The target is an ATPase from Marivirga lumbricoides, possibly just one domain of it.

Target sequence: MVAIEQINYIKSPSSKIYKTLTTQEGLSNIWTPKLKVKPEIGFVNEFDFDEGYLTKMKVQELRGNKWVLWECIDSDPEWVETKVSFELSENENVTTIVLKHFDWKEMTGFYRWCNYNWAMFLWRLKKYCEK

Its site combines helices with neighbouring strands and loops, mixing aromatic and charged side chains. A 92-residue minibinder meets it through its second and third helices.

Starting binder: QDDPSESSERRRAYSRAFDALFDRLSDDLDSSSAADSAEAQLFRAQLRAAREFNRRYANGDGSDSDDRELKLLRAVVRQILRFFREVAFDDD

Co-folded model of the target and the binder:
Amino acid sequence: MVAIEQINYIKSPSSKIYKTLTTQEGLSNIWTPKLKVKPEIGFVNEFDFDEGYLTKMKVQELRGNKWVLWECIDSDPEWVETKVSFELSENENVTTIVLKHFDWKEMTGFYRWCNYNWAMFLWRLKKYCEK
Amino acid sequence: QDDPSESSERRRAYSRAFDALFDRLSDDLDSSSAADSAEAQLFRAQLRAAREFNRRYANGDGSDSDDRELKLLRAVVRQILRFFREVAFDDD
Repeated sequence: MVAIEQINYIKSPSSKIYKTLTTQEGLSNIWTPKLKVKPEIGFVNEFDFDEGYLTKMKVQELRGNKWVLWECIDSDPEWVETKVSFELSENENVTTIVLKHFDWKEMTGFYRWCNYNWAMFLWRLKKYCEK
Repeated sequence: QDDPSESSERRRAYSRAFDALFDRLSDDLDSSSAADSAEAQLFRAQLRAAREFNRRYANGDGSDSDDRELKLLRAVVRQILRFFREVAFDDD
């Protein structure tokens, strides 16, 4: 099992970052405009990237302003059963975010692409939250 | 019905078109005012990953999987184009 792990530093309160990561308004601005999202444990978030299938991420854990955990239950076969977590830690006017996409079976070409795509996701999150 | 030799030629044709696109984007970024930005460095890293994905597609060993790999490659290209616009065109 391997993990994508990324860190970013965002000049924004953790509450704004958490809201962005857990709501339709937030995620539609940084990931895909075609989605269904609710900040409810057990809800299955749906993301459409125009790939001929929906990516379905079950909300497994939420701790307000600190932690989000999703499990992929349907998507590309390499994503199914993987998990995505966001850990937020605010110090003064900067929030540190640690993103993990873990439980990959191996480091494939798609894994390597996703690694850079998650860096772009965090860059969009940073730009959105800092404006 | 797909002939294996015709399928291989189709893969190589798609791959050449995407490589030409990637070359164009790289050149355009290098000529832009954003060429030395941190964002441009991130874009170039992502472009290298896209080229690797394209090379694997061209070499033609997806399982069921021709359809899946082409769908993934098209999604990769779409994200590269979206990111290029975000990096090269300052969006205020």

All structures and binding changes here are computed, not measured. Each trial mutates the parent, the best design so far. Mutated residues belong to the binder, and the residues they touch belong to the target.

## Position 49

Ala49 rests against Trp113 and Tyr116, so what does p.Ala49Glu do? It is predicted to stabilize the complex and enters the parent. Glutamate keeps both contacts and adds a salt bridge to Arg112, while binder Arg56 no longer sits near that like charge. Either added reach or charge could explain the gain.

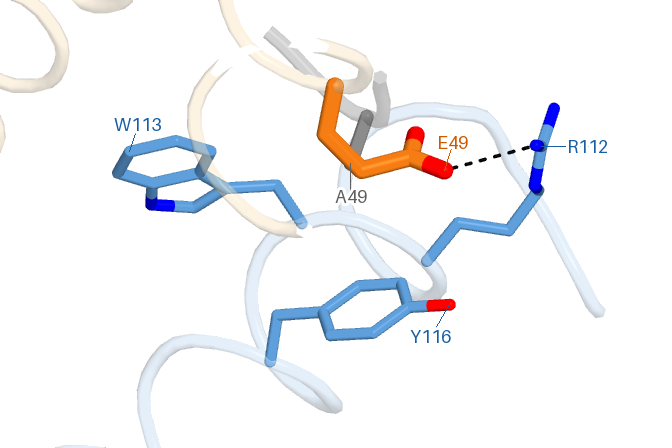
The mutation p.Ala49Glu beside Arg112, Trp113 and Tyr116, with the old side chain gray, the new one orange and target residues blue. Each close-up shows one of several predicted models, with close polar atoms joined by dashes; the text follows the consensus of the predictions, so the two can differ.

## Positions 68 and 83

Arg68 forms salt bridges with Asp76 and Glu78, and Phe83 lies against Met120 and Trp123. How do p.Arg68Ala and p.Phe83His fare together? The pair falls far behind in the prediction, with no reliable placement on the target. Lost charge pairing or a more polar ring could be responsible.

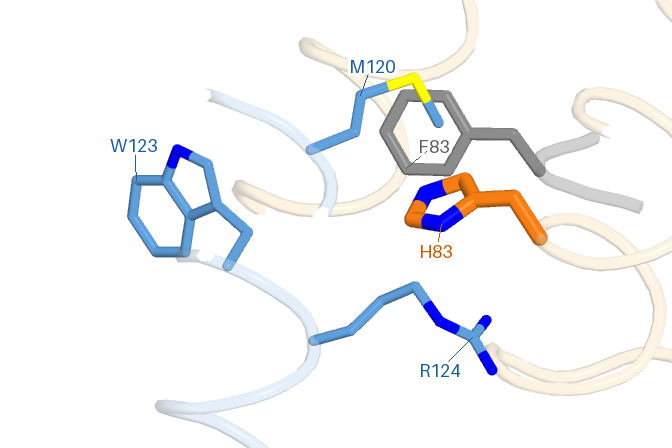
The mutation p.Phe83His with Met120, Trp123 and Arg124.

## Positions 42 and 68

What follows from p.Leu42Ile, where leucine touches Tyr116, Ala119 and Met120, plus p.Arg68Ser at the salt bridges? The modelled interaction gets much weaker, and the binding arrangement becomes uncertain. Isoleucine branches nearer the backbone and serine has no charge, but their effects cannot be separated.

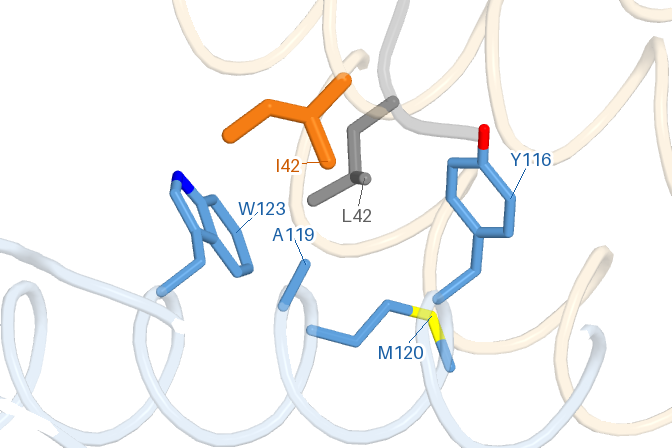
The mutation p.Leu42Ile with Tyr116, Ala119, Met120 and Trp123.

## Position 45

Ala45 sits against Tyr116. What happens with p.Ala45Tyr? It is predicted to destabilize the complex greatly. The new ring still touches Tyr116, but binder Leu42, Phe53 and Arg68 each lose a contact, suggesting that its bulk shifts the binder.

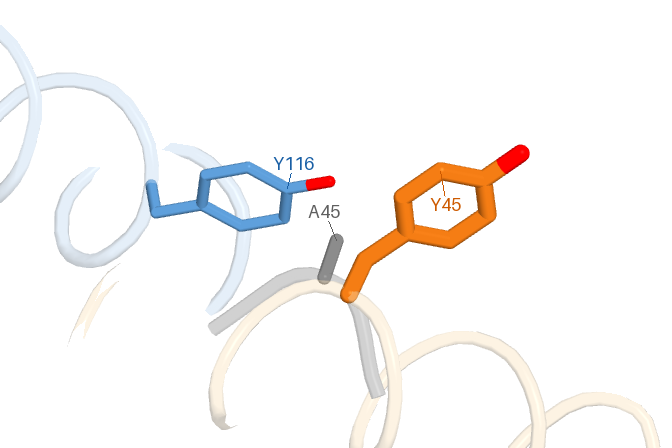
The mutation p.Ala45Tyr beside Tyr116.

## Positions 8 and 50

Ser8 has no lasting target contact, and Ala50 only grazes Trp113. What do p.Ser8Ala and p.Ala50Thr bring? They come out ahead in the prediction, and both are kept. Thr50 hydrogen-bonds to Trp113, and binder Arg78 gains a salt bridge to Glu51. The hydrogen bond is a plausible cause, though Ala8, still off the interface, might favor its own helix.

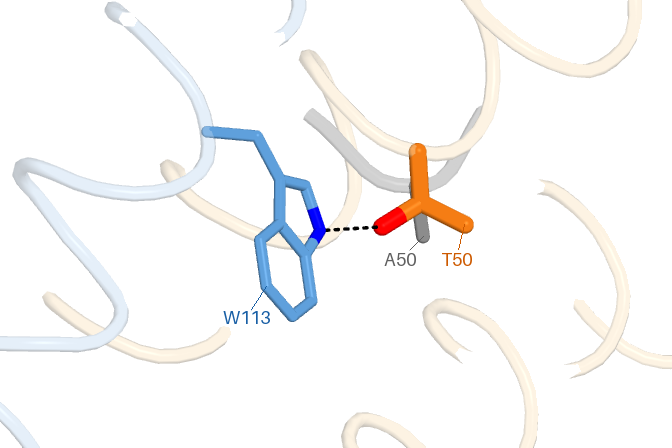
The mutation p.Ala50Thr beside Trp113.

## Positions 53 and 68

Phe53 covers Gly109, Phe110 and Trp113, while Arg68 pairs with its two acids. Where do p.Phe53Pro and p.Arg68Phe lead? The modelled interaction weakens sharply, leaving no dependable pose. Proline tends to disrupt helices and phenylalanine cannot form salt bridges, so both are suspects.

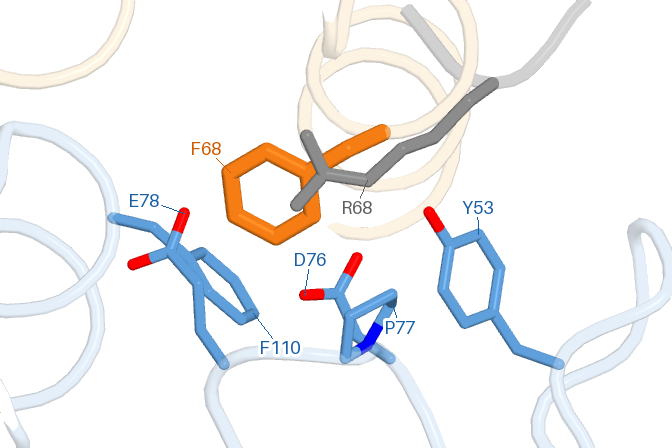
The mutation p.Arg68Phe, overlaid on the parent's pose, with Tyr53, Asp76, Pro77, Glu78 and Phe110.

## Positions 42 and 45

Leu42 and Ala45 both touch Tyr116. How does the interface take p.Leu42Phe with p.Ala45Glu? A large destabilization is predicted, and the binder finds no clear position. Two bigger side chains one turn apart may crowd the target helix.

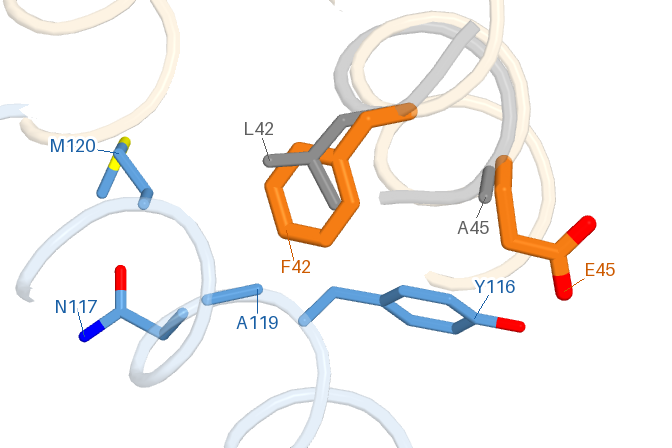
The mutations p.Leu42Phe and p.Ala45Glu, overlaid on the parent's pose, with Tyr116, Asn117, Ala119 and Met120.

## Positions 39 and 79

Glu39 touches and hydrogen-bonds to Trp123, and Gln79 leans on Trp113. What comes of p.Glu39Arg and p.Gln79His? The variant lands far behind in the prediction, its placement unresolved. Arginine cannot accept a hydrogen bond as glutamate does, although the stiffer histidine could also be the cause.

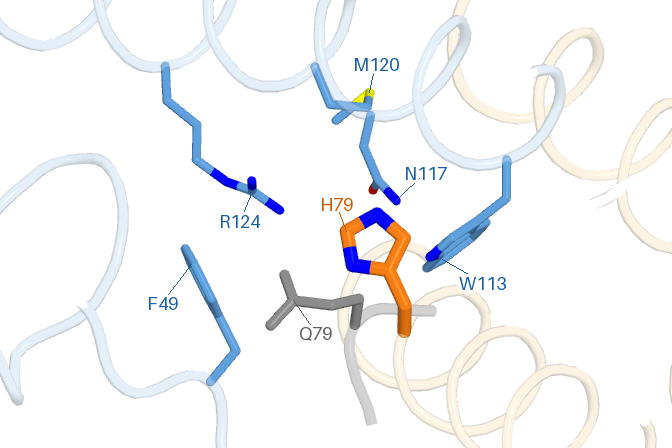
The mutation p.Gln79His with Phe49, Trp113, Asn117, Met120 and Arg124.

## Positions 68 and 82

Arg82 hydrogen-bonds to the Trp31 backbone but lies against the like-charged Arg124. What if p.Arg82Trp accompanies p.Arg68Asn at the Asp76 and Glu78 bridges? The modelled interaction gets weaker. Trp82 packs against Trp31 and Arg124, while Asn68 holds no steady contact. The lost polar bonds seem to outweigh any relief from repulsion.

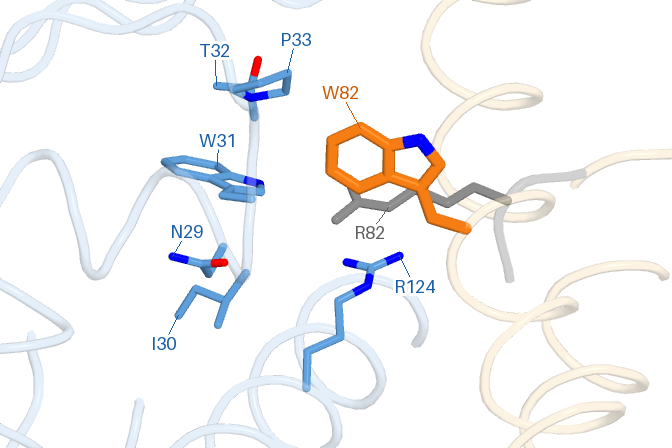
The mutation p.Arg82Trp with Trp31, Pro33 and Arg124.

## Positions 42 and 68 again

What about p.Leu42Ala, at the contact with Tyr116, Ala119 and Met120, alongside p.Arg68Lys, facing the acids? They are predicted to destabilize the complex severely, and no trustworthy pose emerges. Keeping the positive charge does not suffice in this pair, though the smaller alanine alone might explain the loss.

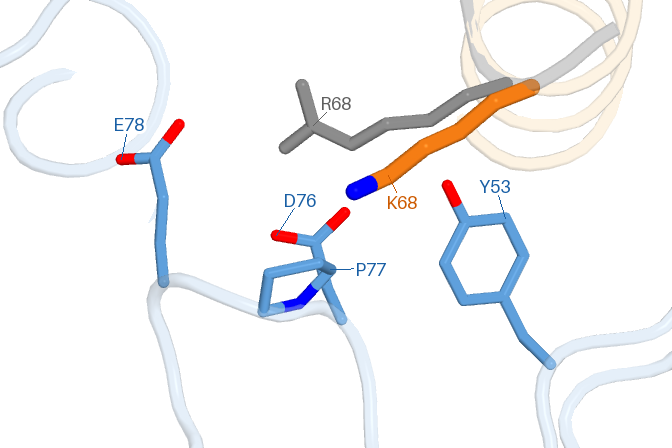
The mutation p.Arg68Lys, overlaid on the parent's pose, with Tyr53, Asp76, Pro77 and Glu78.

## Positions 71 and 82

Lys71 lies on Tyr53, and Arg82 bonds to the Trp31 backbone. How do p.Lys71Phe and p.Arg82Gly compare with the parent? They come out far behind in the prediction. Phe71 only brushes Glu51, Gly82 hardly reaches Arg124, and binder Gln46 loses its hydrogen bond to Asn117. The loosening appears to spread across both helices.

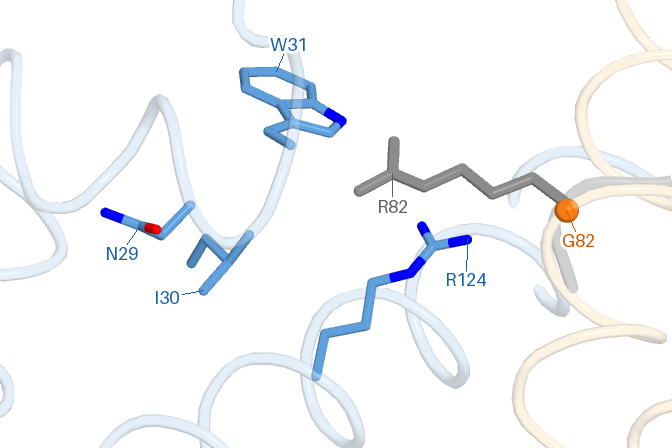
The mutation p.Arg82Gly with Asn29, Ile30, Trp31 and Arg124.

## Positions 68 and 79

With Arg68 bridging its acids and Gln79 on Trp113, what do p.Arg68His and p.Gln79Asp change? The modelled interaction becomes far weaker. His68 has no stable partner, and Asp79 touches Met120 instead. Losing salt bridges and placing a charge against a nonpolar residue may both be costly.

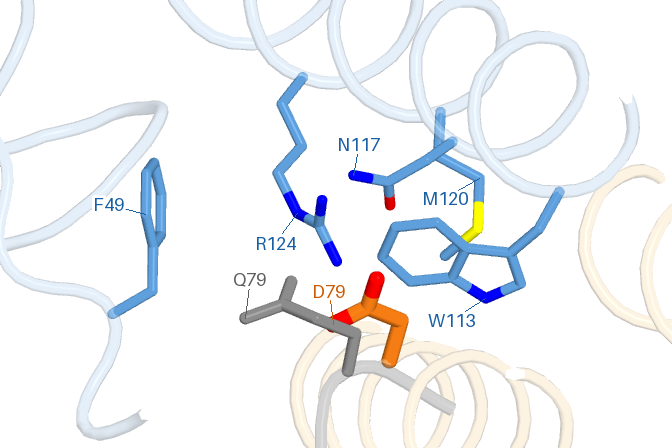
The mutation p.Gln79Asp with Phe49, Trp113, Asn117, Met120 and Arg124.

## Position 53

Phe53 spans Gly109, Phe110 and Trp113. What is the effect of p.Phe53Leu alone? The prediction puts it far behind, without a settled pose. Leucine is also hydrophobic, so this aromatic patch probably needs the ring's size or flat face.

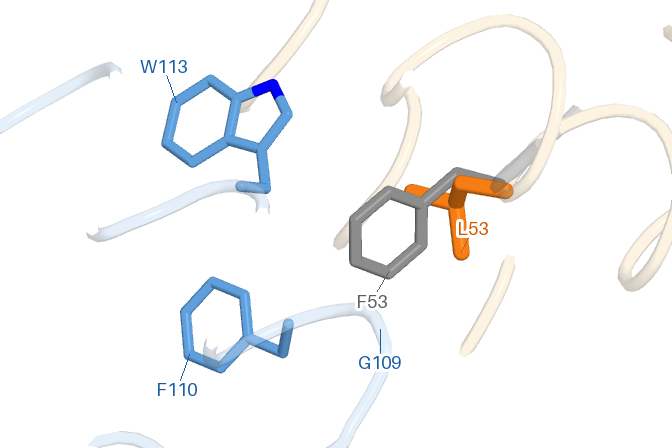
The mutation p.Phe53Leu, overlaid on the parent's pose, with Gly109, Phe110 and Trp113.

## Position 42

Leu42 nestles among Tyr116, Ala119 and Met120. How does p.Leu42Lys do by itself? It is predicted to destabilize the complex heavily, and the pose becomes unreliable. A charge likely suits this nonpolar patch poorly. The earlier Ile, Phe and Ala variants hint that shape matters too, but each carries a second mutation.

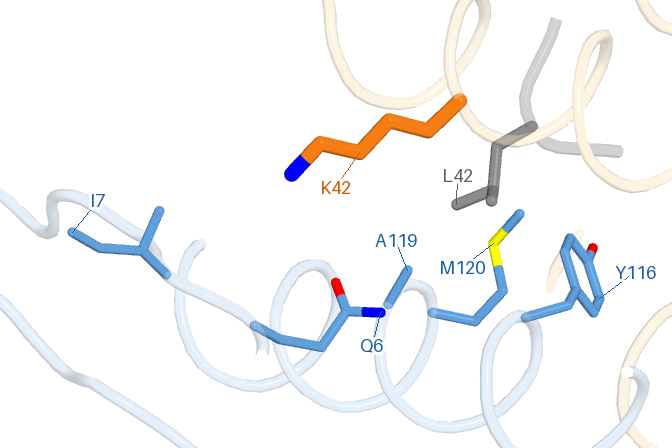
The mutation p.Leu42Lys with Tyr116, Ala119 and Met120.

## Position 49 again

Glu49 contacts Trp113 and Tyr116 and pairs with Arg112. What does p.Glu49Val make of this spot? The modelled interaction gets stronger, and valine joins the parent. The salt bridge goes, but both aromatic contacts remain, and binder Thr50 and Leu72 now pack against Trp113. Packing therefore seems to matter more here than charge.

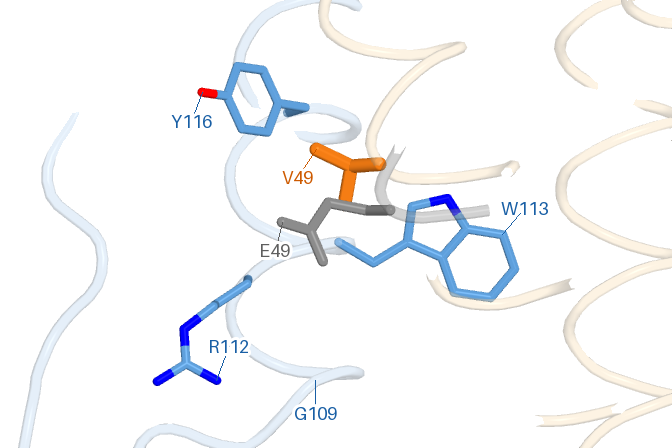
The mutation p.Glu49Val with Gly109, Arg112, Trp113 and Tyr116.

## Positions 49 and 86

Val49 touches Trp113 and Tyr116, and Glu86 touches Trp123. What results from p.Val49Glu with p.Glu86Gln? The pair is predicted to stabilize the complex and becomes the parent. Both positions keep their contacts, and Glu49 returns without its salt bridge. This design differs from the earlier Glu49 parent only by Gln86, which points to glutamine as the source of the gain. A neutral amide may suit Trp123 better, though its unchanged contact does not show why.

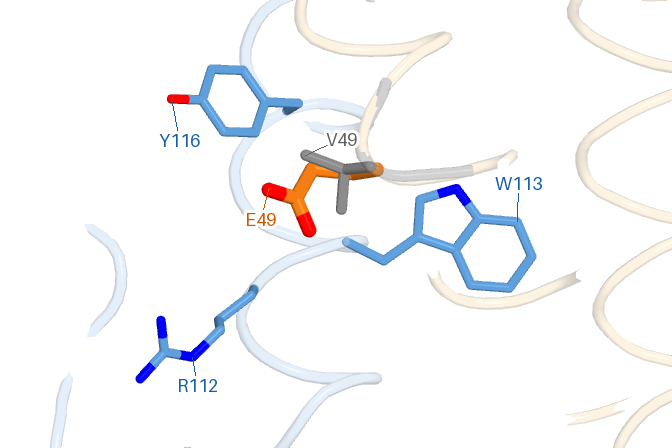
The mutation p.Val49Glu with Arg112, Trp113 and Tyr116.

## Positions 71 and 83

Lys71 now lies along Glu51, Gly52 and Tyr53, and Phe83 against Asn29, Ile30 and Arg124. How do p.Lys71Arg and p.Phe83Met turn out? They trail the parent by a wide margin in the prediction. Arg71 retains only Glu51, Met83 turns to Met120 and Trp123, and binder Leu42 and Phe43 lose Met120. The two changes seem to unsettle the wider fit.

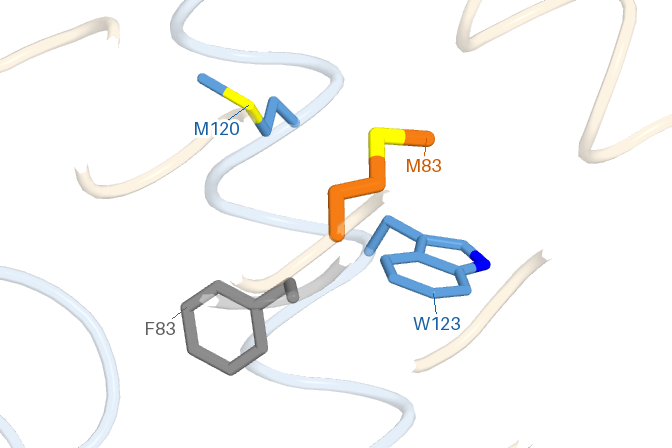
The mutation p.Phe83Met with Met120 and Trp123, the old binder overlaid on the new pose.

## Positions 76 and 78

Val76 meets Trp113 and Asn117, and Arg78 bridges Asp50 and Glu51. What do p.Val76Gly and p.Arg78Lys do? The modelled interaction gets weaker. Gly76 scarcely touches Trp113, which binder Thr50 and Leu72 also stop packing against, and Lys78 bridges only Asp50. Thinner packing and the lost bridge may each contribute.

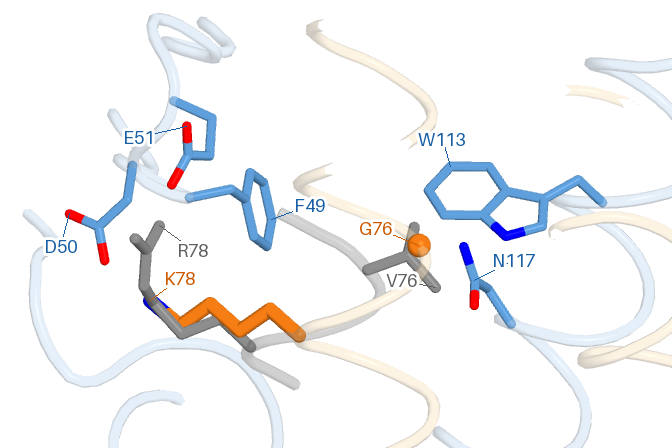
The mutations p.Val76Gly and p.Arg78Lys with Phe49, Asp50, Glu51, Trp113 and Asn117.

## What the target asks for

The best design carries p.Ser8Ala, p.Ala49Glu, p.Ala50Thr and p.Glu86Gln. It comes out far ahead of the start in the prediction, with a confidently modelled interface.

Final binder: QDDPSESAERRRAYSRAFDALFDRLSDDLDSSSAADSAEAQLFRAQLRETREFNRRYANGDGSDSDDRELKLLRAVVRQILRFFRQVAFDDD

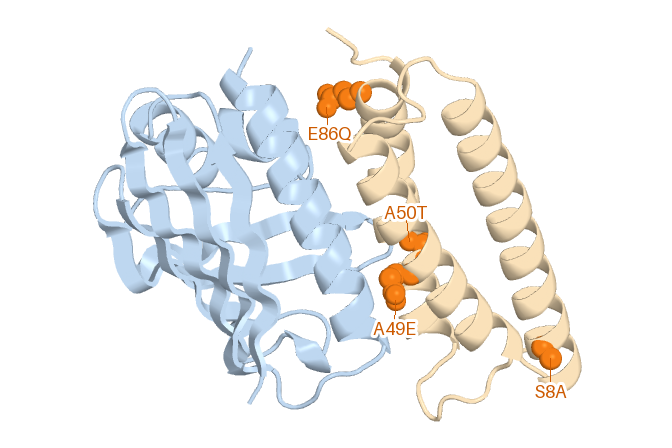
The final complex, with the target pale blue, the binder pale orange and side chains that differ from the start as orange spheres.

The predictions favor close packing along the target helix bearing Trp113, Tyr116 and Met120. On the binder, that means leucine at 42, a small residue at 45 and phenylalanine at 53, with Thr50, Leu72 and Val76 gathered around Trp113. Position 49 does better with glutamate or valine than with alanine and needs no salt bridge, while 86 favors neutral glutamine against Trp123.

Around this core, the favored design pairs binder Arg68 with target Asp76 and Glu78, and binder Arg78 with target Asp50 and Glu51. It also keeps its own Glu39, Lys71, Gln79, Arg82 and Phe83, although the case for all of these rests on double mutations. The clearest things to avoid, by prediction, are lysine at 42, a bulky ring at 45 and loss of the ring at 53.